# Tuning a nanobody against a Campylobacterales DsrE family protein

An arginine sits on a helix of this DsrE family protein from Campylobacterales, offering a positive charge beside a run of hydrophobic residues. A glycine-containing loop follows it, and a second helical stretch adds a lysine and an aspartate to the site. The binder is a 125-residue nanobody.

Target: MKKENLLIVISTDNVDSIMKFPLLYGGVSIPRGYWKRVHIMFWGASIEVAKNNIKVQEKVQLMQKDGVEFSSCIVCAQEYNTVEVFENIGISCNHTGELLNEALQNDTVWATLTV

Starting nanobody: QVQLVESGGGSVQAGGSLRLSCAASGRTSSIYGIAWFRQAPGKERENVAVIYFRTDSTYYAESVKGRFTISRDNAKNTVYLQMNSLKPEDTAVYYCAAKVDDPDSDDPFSLYWYWGQGTQVTVSS

Folding the sequences together gives this model.
Amino acid sequence: MKKENLLIVISTDNVDSIMKFPLLYGGVSIPRGYWKRVHIMFWGASIEVAKNNIKVQEKVQLMQKDGVEFSSCIVCAQEYNTVEVFENIGISCNHTGELLNEALQNDTVWATLTV
Amino acid sequence: QVQLVESGGGSVQAGGSLRLSCAASGRTSSIYGIAWFRQAPGKERENVAVIYFRTDSTYYAESVKGRFTISRDNAKNTVYLQMNSLKPEDTAVYYCAAKVDDPDSDDPFSLYWYWGQGTQVTVSS
């Protein structure tokens, strides 16, 4: 059975890496039908990039209109003072470890990538 | 070469309904999805609703959720926007747009909106 859901975890602070793969590939995945569900998480150092980089924020907002979901680890987001910024641009701040664990343990439904 | 023709616009009283149609012709197999955008005078163009054909993904702007429904008739290559409970602030030119691969982009995963001509919707108090 073909995996239908894609989880991408972004932990790098390299803007070019973020833009050139997870936000690029994730951005075509729903329109082209590669994945039924795409979820992208900001963890660790990537949270500061998403807080401060307008190009990243604009791309996130465009991708959400294509059906891509975004979230961030709430503990990390609180440490970087990003919760309000993220909620305003549609990045859900929650305990993302539960979804991460679900995706890692259910490899018949989820494919997972880390950047 | 894709051609998009909007129809169904017009004038209606607040609380009324309209149904817009977006008929696609030409290379319709290259279309991943259809969106409706709107632009009121002096305002930026706003994405109102999207439907993607291969994923059944839909999007609605918060201002229209529960009132507007996007749908597709595959046999006729037509996408509809059913607009219920219309308000004066819904007054705008409504455009359909087709999402296609961008042939001029360096990025192999770049997509592009191809625009229709627009149809006027006017909602009076």

All structures and binding effects here come from computation, not from experiment. Numbering is sequential along each chain, with no antibody scheme applied. Each candidate is built on the incumbent, the best design so far, and compared with it.

## 1. K99E and F109L

In the binder's CDR3, Lys99 grazes target Asp66, while Phe109 rests on target Leu24, Tyr25 and Val28. Versus the incumbent, the double variant is probably a far weaker binder. It has no reliable pose. Glutamate could repel the aspartate and leucine could underfill the hydrophobic patch, but the effects cannot be separated.

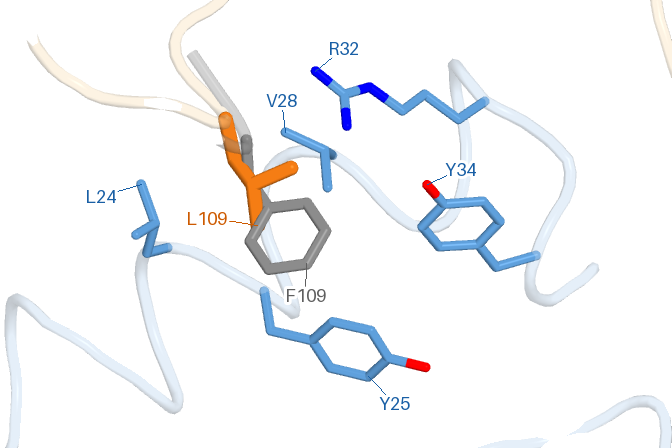
F109L near target Leu24, Tyr25 and Val28, with the old side chain gray, the new one orange and target residues blue. Here and below, any dashes link polar atoms that lie close in one sampled model; the text counts only contacts that most of the models share.

## 2. T55F

Binder Thr55, in CDR2, touches target Ile30 and Gly33 and hydrogen-bonds to the Ile30 backbone. T55F is a predicted gain for binding and is carried forward.

The ring lies against target Gly33, Trp35 and Lys36, and this broader packing plausibly outweighs the lost hydrogen bond. Nearby, binder Tyr52 and Tyr59 pick up target Ile30, binder Arg54 shifts its backbone hydrogen bond from target Arg32 to Gly33, and binder Ser57 loses its bond to the target Asp66 backbone.

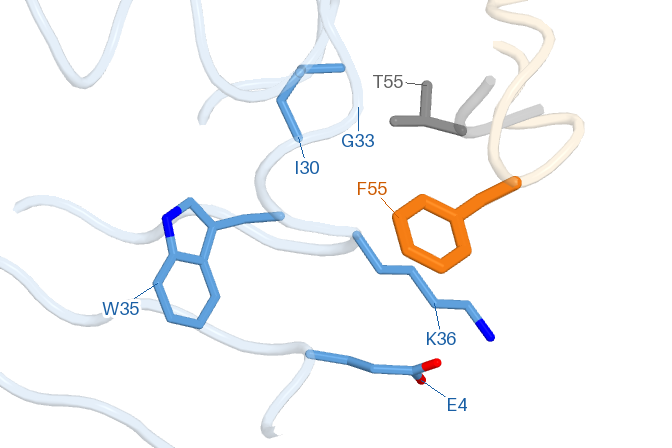
T55F beside target Ile30, Gly33, Trp35 and Lys36.

## 3. Y59W

Binder Tyr59, at the end of CDR2, contacts target Ile30, Asp66 and Gly67. Modeling suggests that, upon Y59W, the binder gains affinity, so the tryptophan stays. It packs against target Lys65 instead, perhaps because an indole suits the long aliphatic stem of lysine.

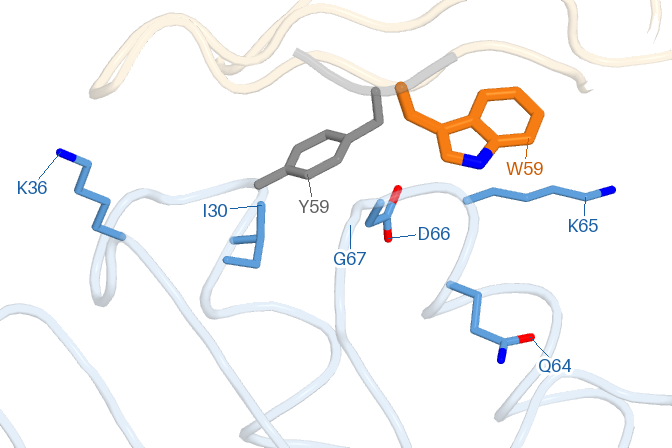
Y59W with target Ile30, Lys65, Asp66 and Gly67.

## 4. F55D

Binder Phe55 covers target Gly33, Trp35 and Lys36. The F55D variant is probably much weaker than the incumbent, and the model cannot place it with confidence. A possible charge pair with the lysine seems a poor substitute for ring packing.

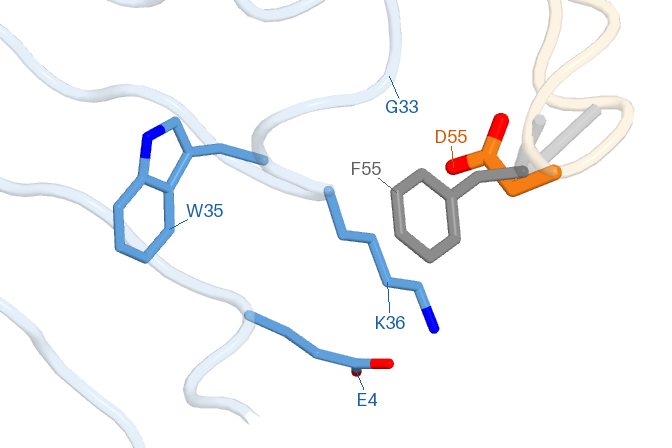
F55D overlaid on the incumbent's pose, near target Gly33, Trp35 and Lys36.

## 5. D101G

Binder Asp101, in CDR3, forms a salt bridge with target Arg32. D101G is predicted to be roughly binding-neutral, and the incumbent stands. Glycine makes no lasting contact, but the binder's Tyr32 now hydrogen-bonds to the arginine. That may compensate, or the bridge may simply be worth little.

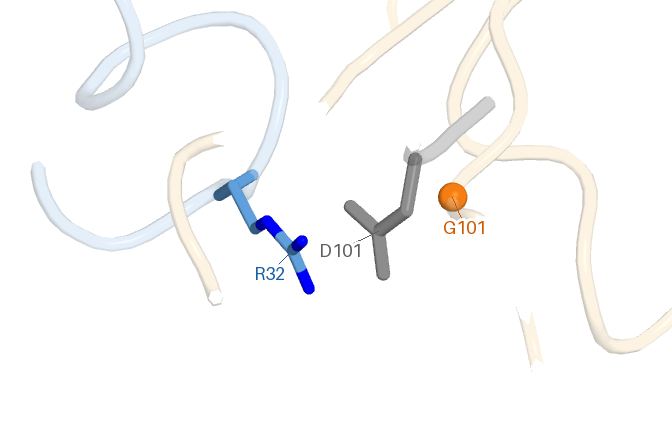
D101G opposite target Arg32.

## 6. Y52K

Binder Tyr52, in CDR2, packs against target Ile30, Pro31 and Asp66 and hydrogen-bonds to that aspartate. Upon Y52K, the modeled binder loses a great deal of affinity. No dependable pose emerges. Lysine might complement the aspartate, but presumably cannot replace a ring against the two nonpolar residues.

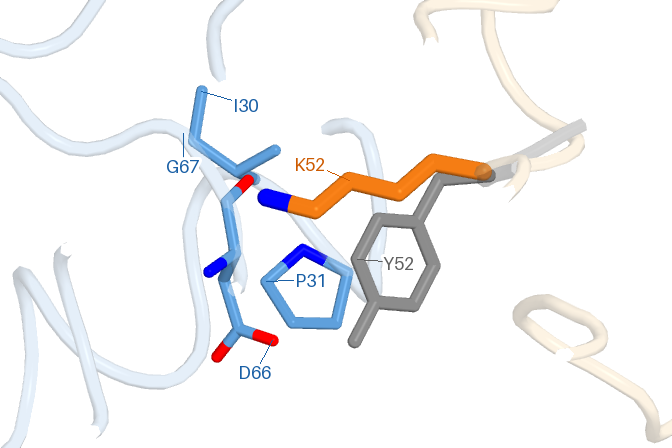
Y52K overlaid on the incumbent's pose, near target Ile30, Pro31 and Asp66.

## 7. F55Q

This substitution replaces the binder's ring on target Gly33, Trp35 and Lys36 with an amide. Against the incumbent, the variant is probably by far the weaker binder.

Gln55 touches target Ile30, Gly33 and Lys36 and hydrogen-bonds to the Gly33 and Trp35 backbones. Binder Arg54 returns to target Arg32, while binder Tyr52 leaves target Ile30. The new bonds apparently cannot repay the lost aromatic packing, perhaps because they merely replace bonds to water.

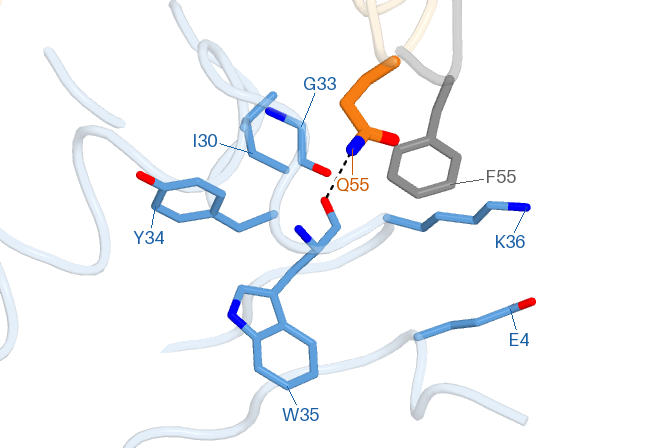
F55Q among target Ile30, Gly33, Trp35 and Lys36.

## 8. L111F

Binder Leu111, in CDR3, sits on target Val28 and Pro31. L111F is computed to be about neutral and is not adopted.

Phenylalanine keeps both contacts and reaches target Arg32. Binder Phe55 also meets target Glu4, and binder Lys99 forms a salt bridge with target Asp66. The extra contacts bring no clear benefit, so leucine may already cover the useful surface.

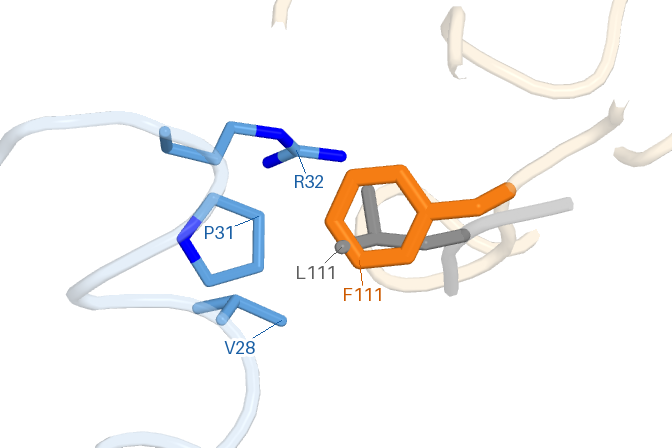
L111F with target Val28, Pro31 and Arg32.

## 9. Y52W and F55Y

Binder Tyr52 contacts target Ile30, Pro31 and Asp66, and binder Phe55 contacts target Gly33, Trp35 and Lys36. Modeling suggests that the binder loses affinity with this pair.

Both new rings keep the same packing partners, although Trp52 hydrogen-bonds to the backbone of target Asp66 rather than its side chain. Such similar contacts do not explain the loss or show which substitution causes it.

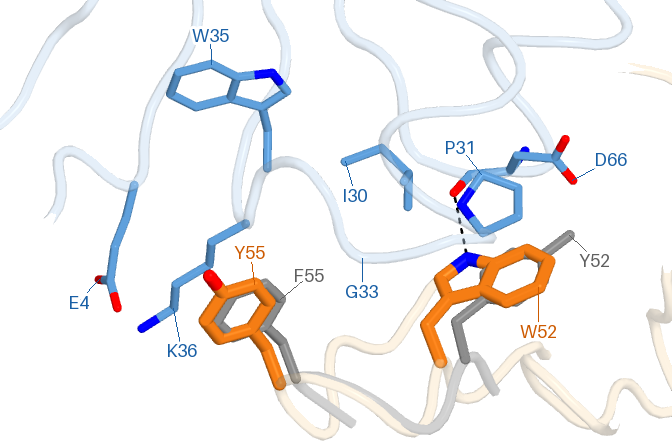
Y52W and F55Y with target Ile30, Pro31, Gly33, Trp35, Lys36 and Asp66.

## 10. R54Q and F55L

Binder Arg54 packs against target Gly33 and bonds to its backbone, next to where Phe55 meets the same loop. The double variant probably binds far more weakly than the incumbent.

Gln54 touches target Arg32 and Gly33 without that hydrogen bond, and Leu55 reaches target Gly33 and Lys36 but misses Trp35. Either loss could matter, and a salt bridge from binder Lys99 to target Asp66 does not make up for them.

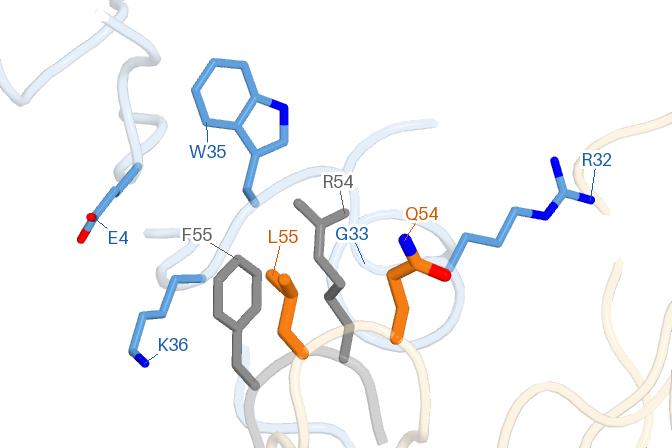
R54Q and F55L near target Arg32, Gly33, Trp35 and Lys36.

## 11. D101L and L111Y

Binder Asp101 pairs with target Arg32, and binder Leu111 lies on target Val28 and Pro31. Together, the substitutions are a large predicted loss, leaving no trustworthy pose. Since glycine at 101 and phenylalanine at 111 are each tolerated, leucine's bulk beside the arginine or tyrosine's hydroxyl may be responsible, or both.

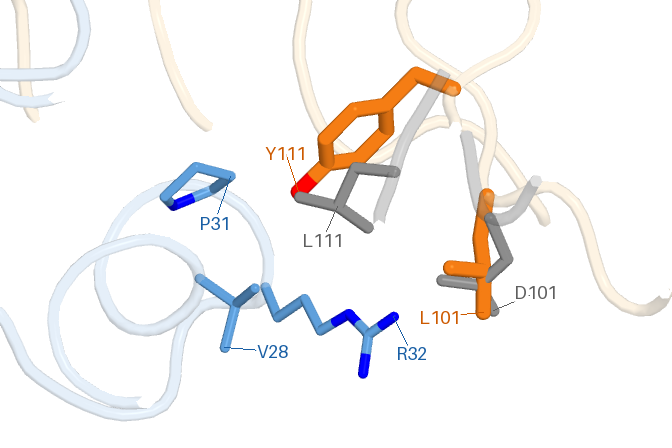
D101L and L111Y near target Val28, Pro31 and Arg32.

## 12. L111P

Here only binder Leu111, on target Val28 and Pro31, changes. With L111P, modeled affinity falls steeply, and the binder's placement becomes uncertain. Proline has less reach and restricts the backbone, so it may distort CDR3.

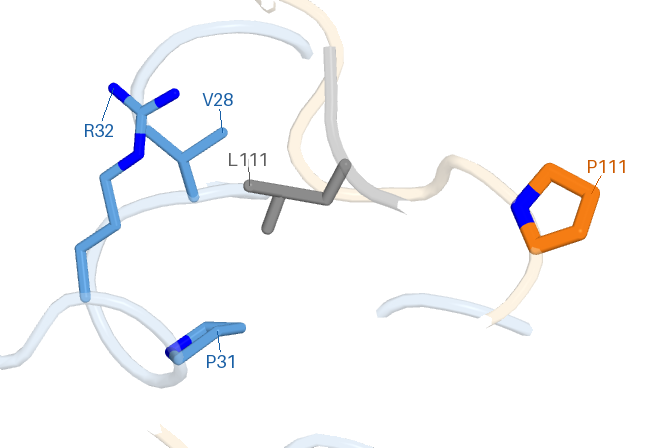
L111P overlaid on the incumbent's pose, near target Val28, Pro31 and Arg32.

## 13. K99Y

Binder Lys99 only brushes target Pro31 and Asp66. Versus the incumbent, the K99Y variant is probably much the weaker binder. No convincing pose is found, which such light contacts hardly explain. The position may need a flexible, positive side chain near the aspartate.

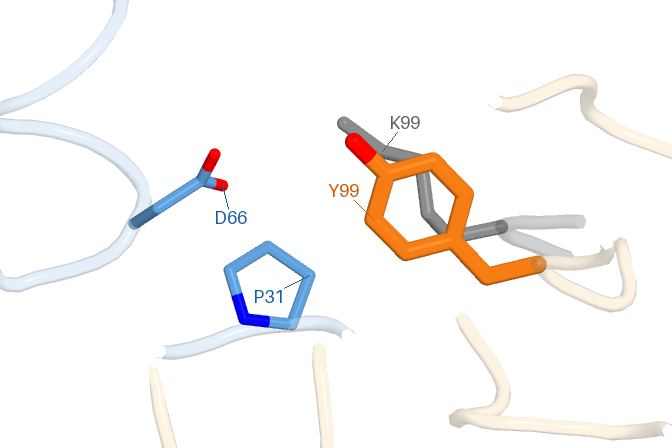
K99Y near target Pro31 and Asp66.

## 14. F55G

This removes the binder side chain that covers target Gly33, Trp35 and Lys36. F55G is a large computed loss for binding. Glycine holds no stable contact, though binder Arg54 now leans on target Arg32. The missing ring is the likely cause, possibly along with a looser CDR2.

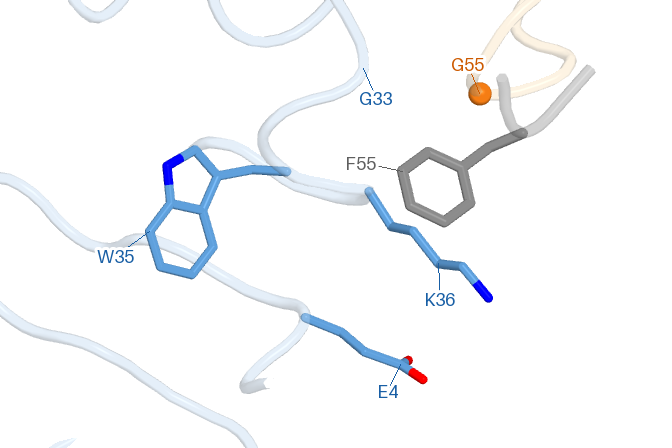
F55G beside target Gly33, Trp35 and Lys36.

## 15. Y32F

The binder's Tyr32, in CDR1, packs against the target's Pro31 and Arg32. Modeling suggests that the binder retains its affinity upon Y32F, so the incumbent stays. Phenylalanine makes the same contacts, implying that the hydroxyl adds little here.

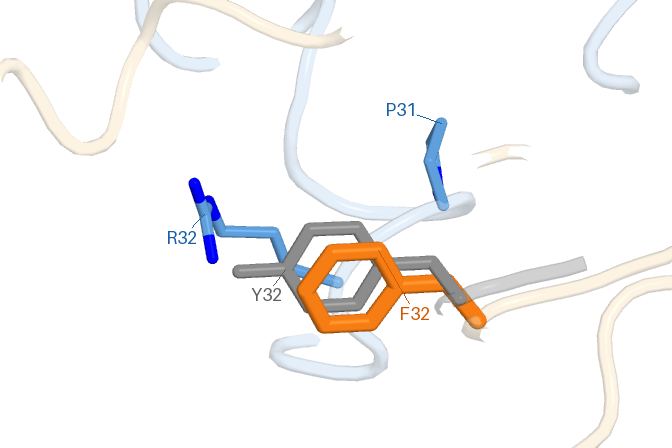
Y32F against target Pro31 and Arg32.

## 16. S57V

Binder Ser57, in CDR2, makes only glancing contact with target Ile30 and Lys36. The S57V variant is probably the stronger binder and becomes the incumbent. Valine packs against target Ile30, plausibly because a small branched hydrocarbon matches isoleucine better than a hydroxyl does.

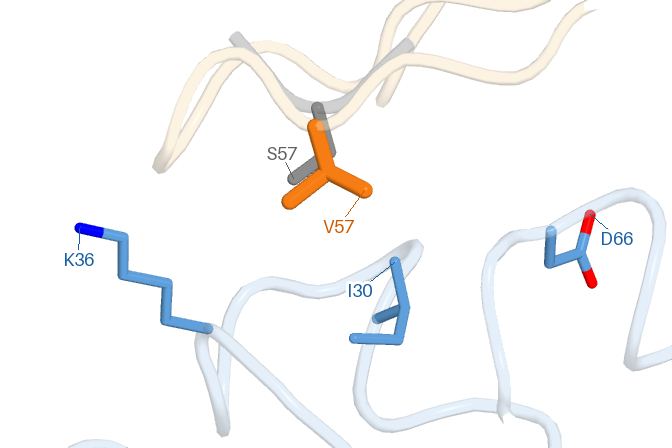
S57V with target Ile30, Lys36 and Asp66.

## 17. Y52L and W59Y

Binder Tyr52 lies across target Ile30, Pro31 and Asp66, and binder Trp59 rests on target Lys65. The pair is a heavy predicted loss, with no credible pose. Tyrosine at 59 supports a pose in earlier designs, so suspicion falls on Leu52, which lacks both ring and hydroxyl, although it is not tested alone.

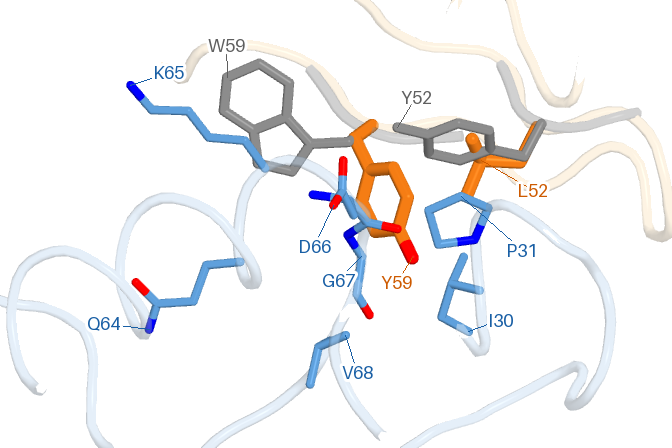
Y52L and W59Y overlaid on the incumbent's pose, near target Ile30, Pro31, Lys65 and Asp66.

## 18. K99R and P108Y

In the incumbent's CDR3, Lys99 forms a salt bridge with target Asp66, and the Pro108 backbone hydrogen-bonds to target Arg32. Modeling suggests that the binder gains affinity with this pair, and both substitutions are kept.

Tyr108 preserves the backbone bond and adds a hydrogen bond to target Tyr34, while binder Phe109 gains packing on target Tyr25. Arg99 keeps the positive charge but only skims target Pro31 and Asp66. The contacts point toward Tyr108, yet neither substitution is isolated.

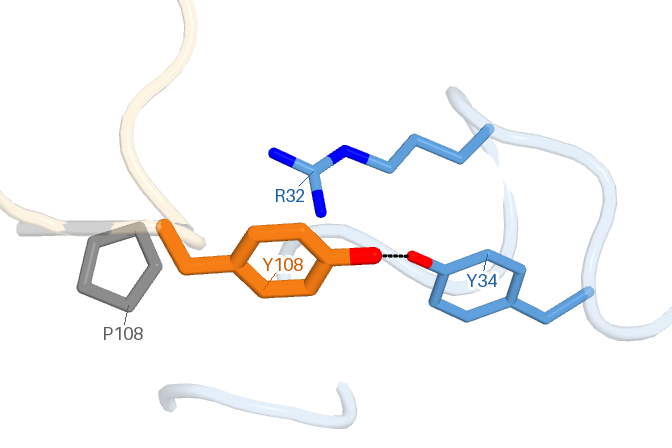
P108Y with target Arg32 and Tyr34.

## What this target wants

The best design carries T55F, S57V, Y59W, K99R and P108Y. It is predicted to bind far better than the starting nanobody, with a confidently modeled interface.

Final nanobody: QVQLVESGGGSVQAGGSLRLSCAASGRTSSIYGIAWFRQAPGKERENVAVIYFRFDVTWYAESVKGRFTISRDNAKNTVYLQMNSLKPEDTAVYYCAARVDDPDSDDYFSLYWYWGQGTQVTVSS

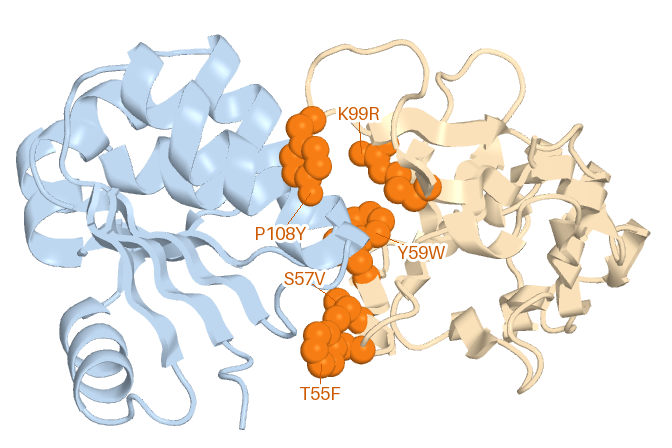
The final complex, with the target pale blue, the binder pale orange and side chains that differ from the start as orange spheres.

In CDR2, the predictions favor Tyr52 across target Ile30, Pro31 and Asp66, Phe55 against target Trp35 and Lys36, and a small hydrophobic Val57 on target Ile30. They also favor Trp59, which in the final model packs on target Lys65 and hydrogen-bonds to the target Gln64 backbone. Binder Arg54 stays against target Gly33.

In CDR3, they favor a positive residue at 99, with Arg99 supported only alongside Tyr108. Phe109 covers target Leu24, Tyr25 and Val28, though it is never varied alone, and leucine or phenylalanine at 111 covers target Val28 and Pro31. The salt bridge from binder Asp101 and the hydroxyl of CDR1's Tyr32 each appear dispensable.

The predictions argue against aspartate, glutamine or glycine at binder position 55, lysine at 52, tyrosine at 99 and proline at 111. Above all, they discourage trading the well-seated CDR2 rings for polar side chains, even when a new hydrogen bond or charge pair looks available.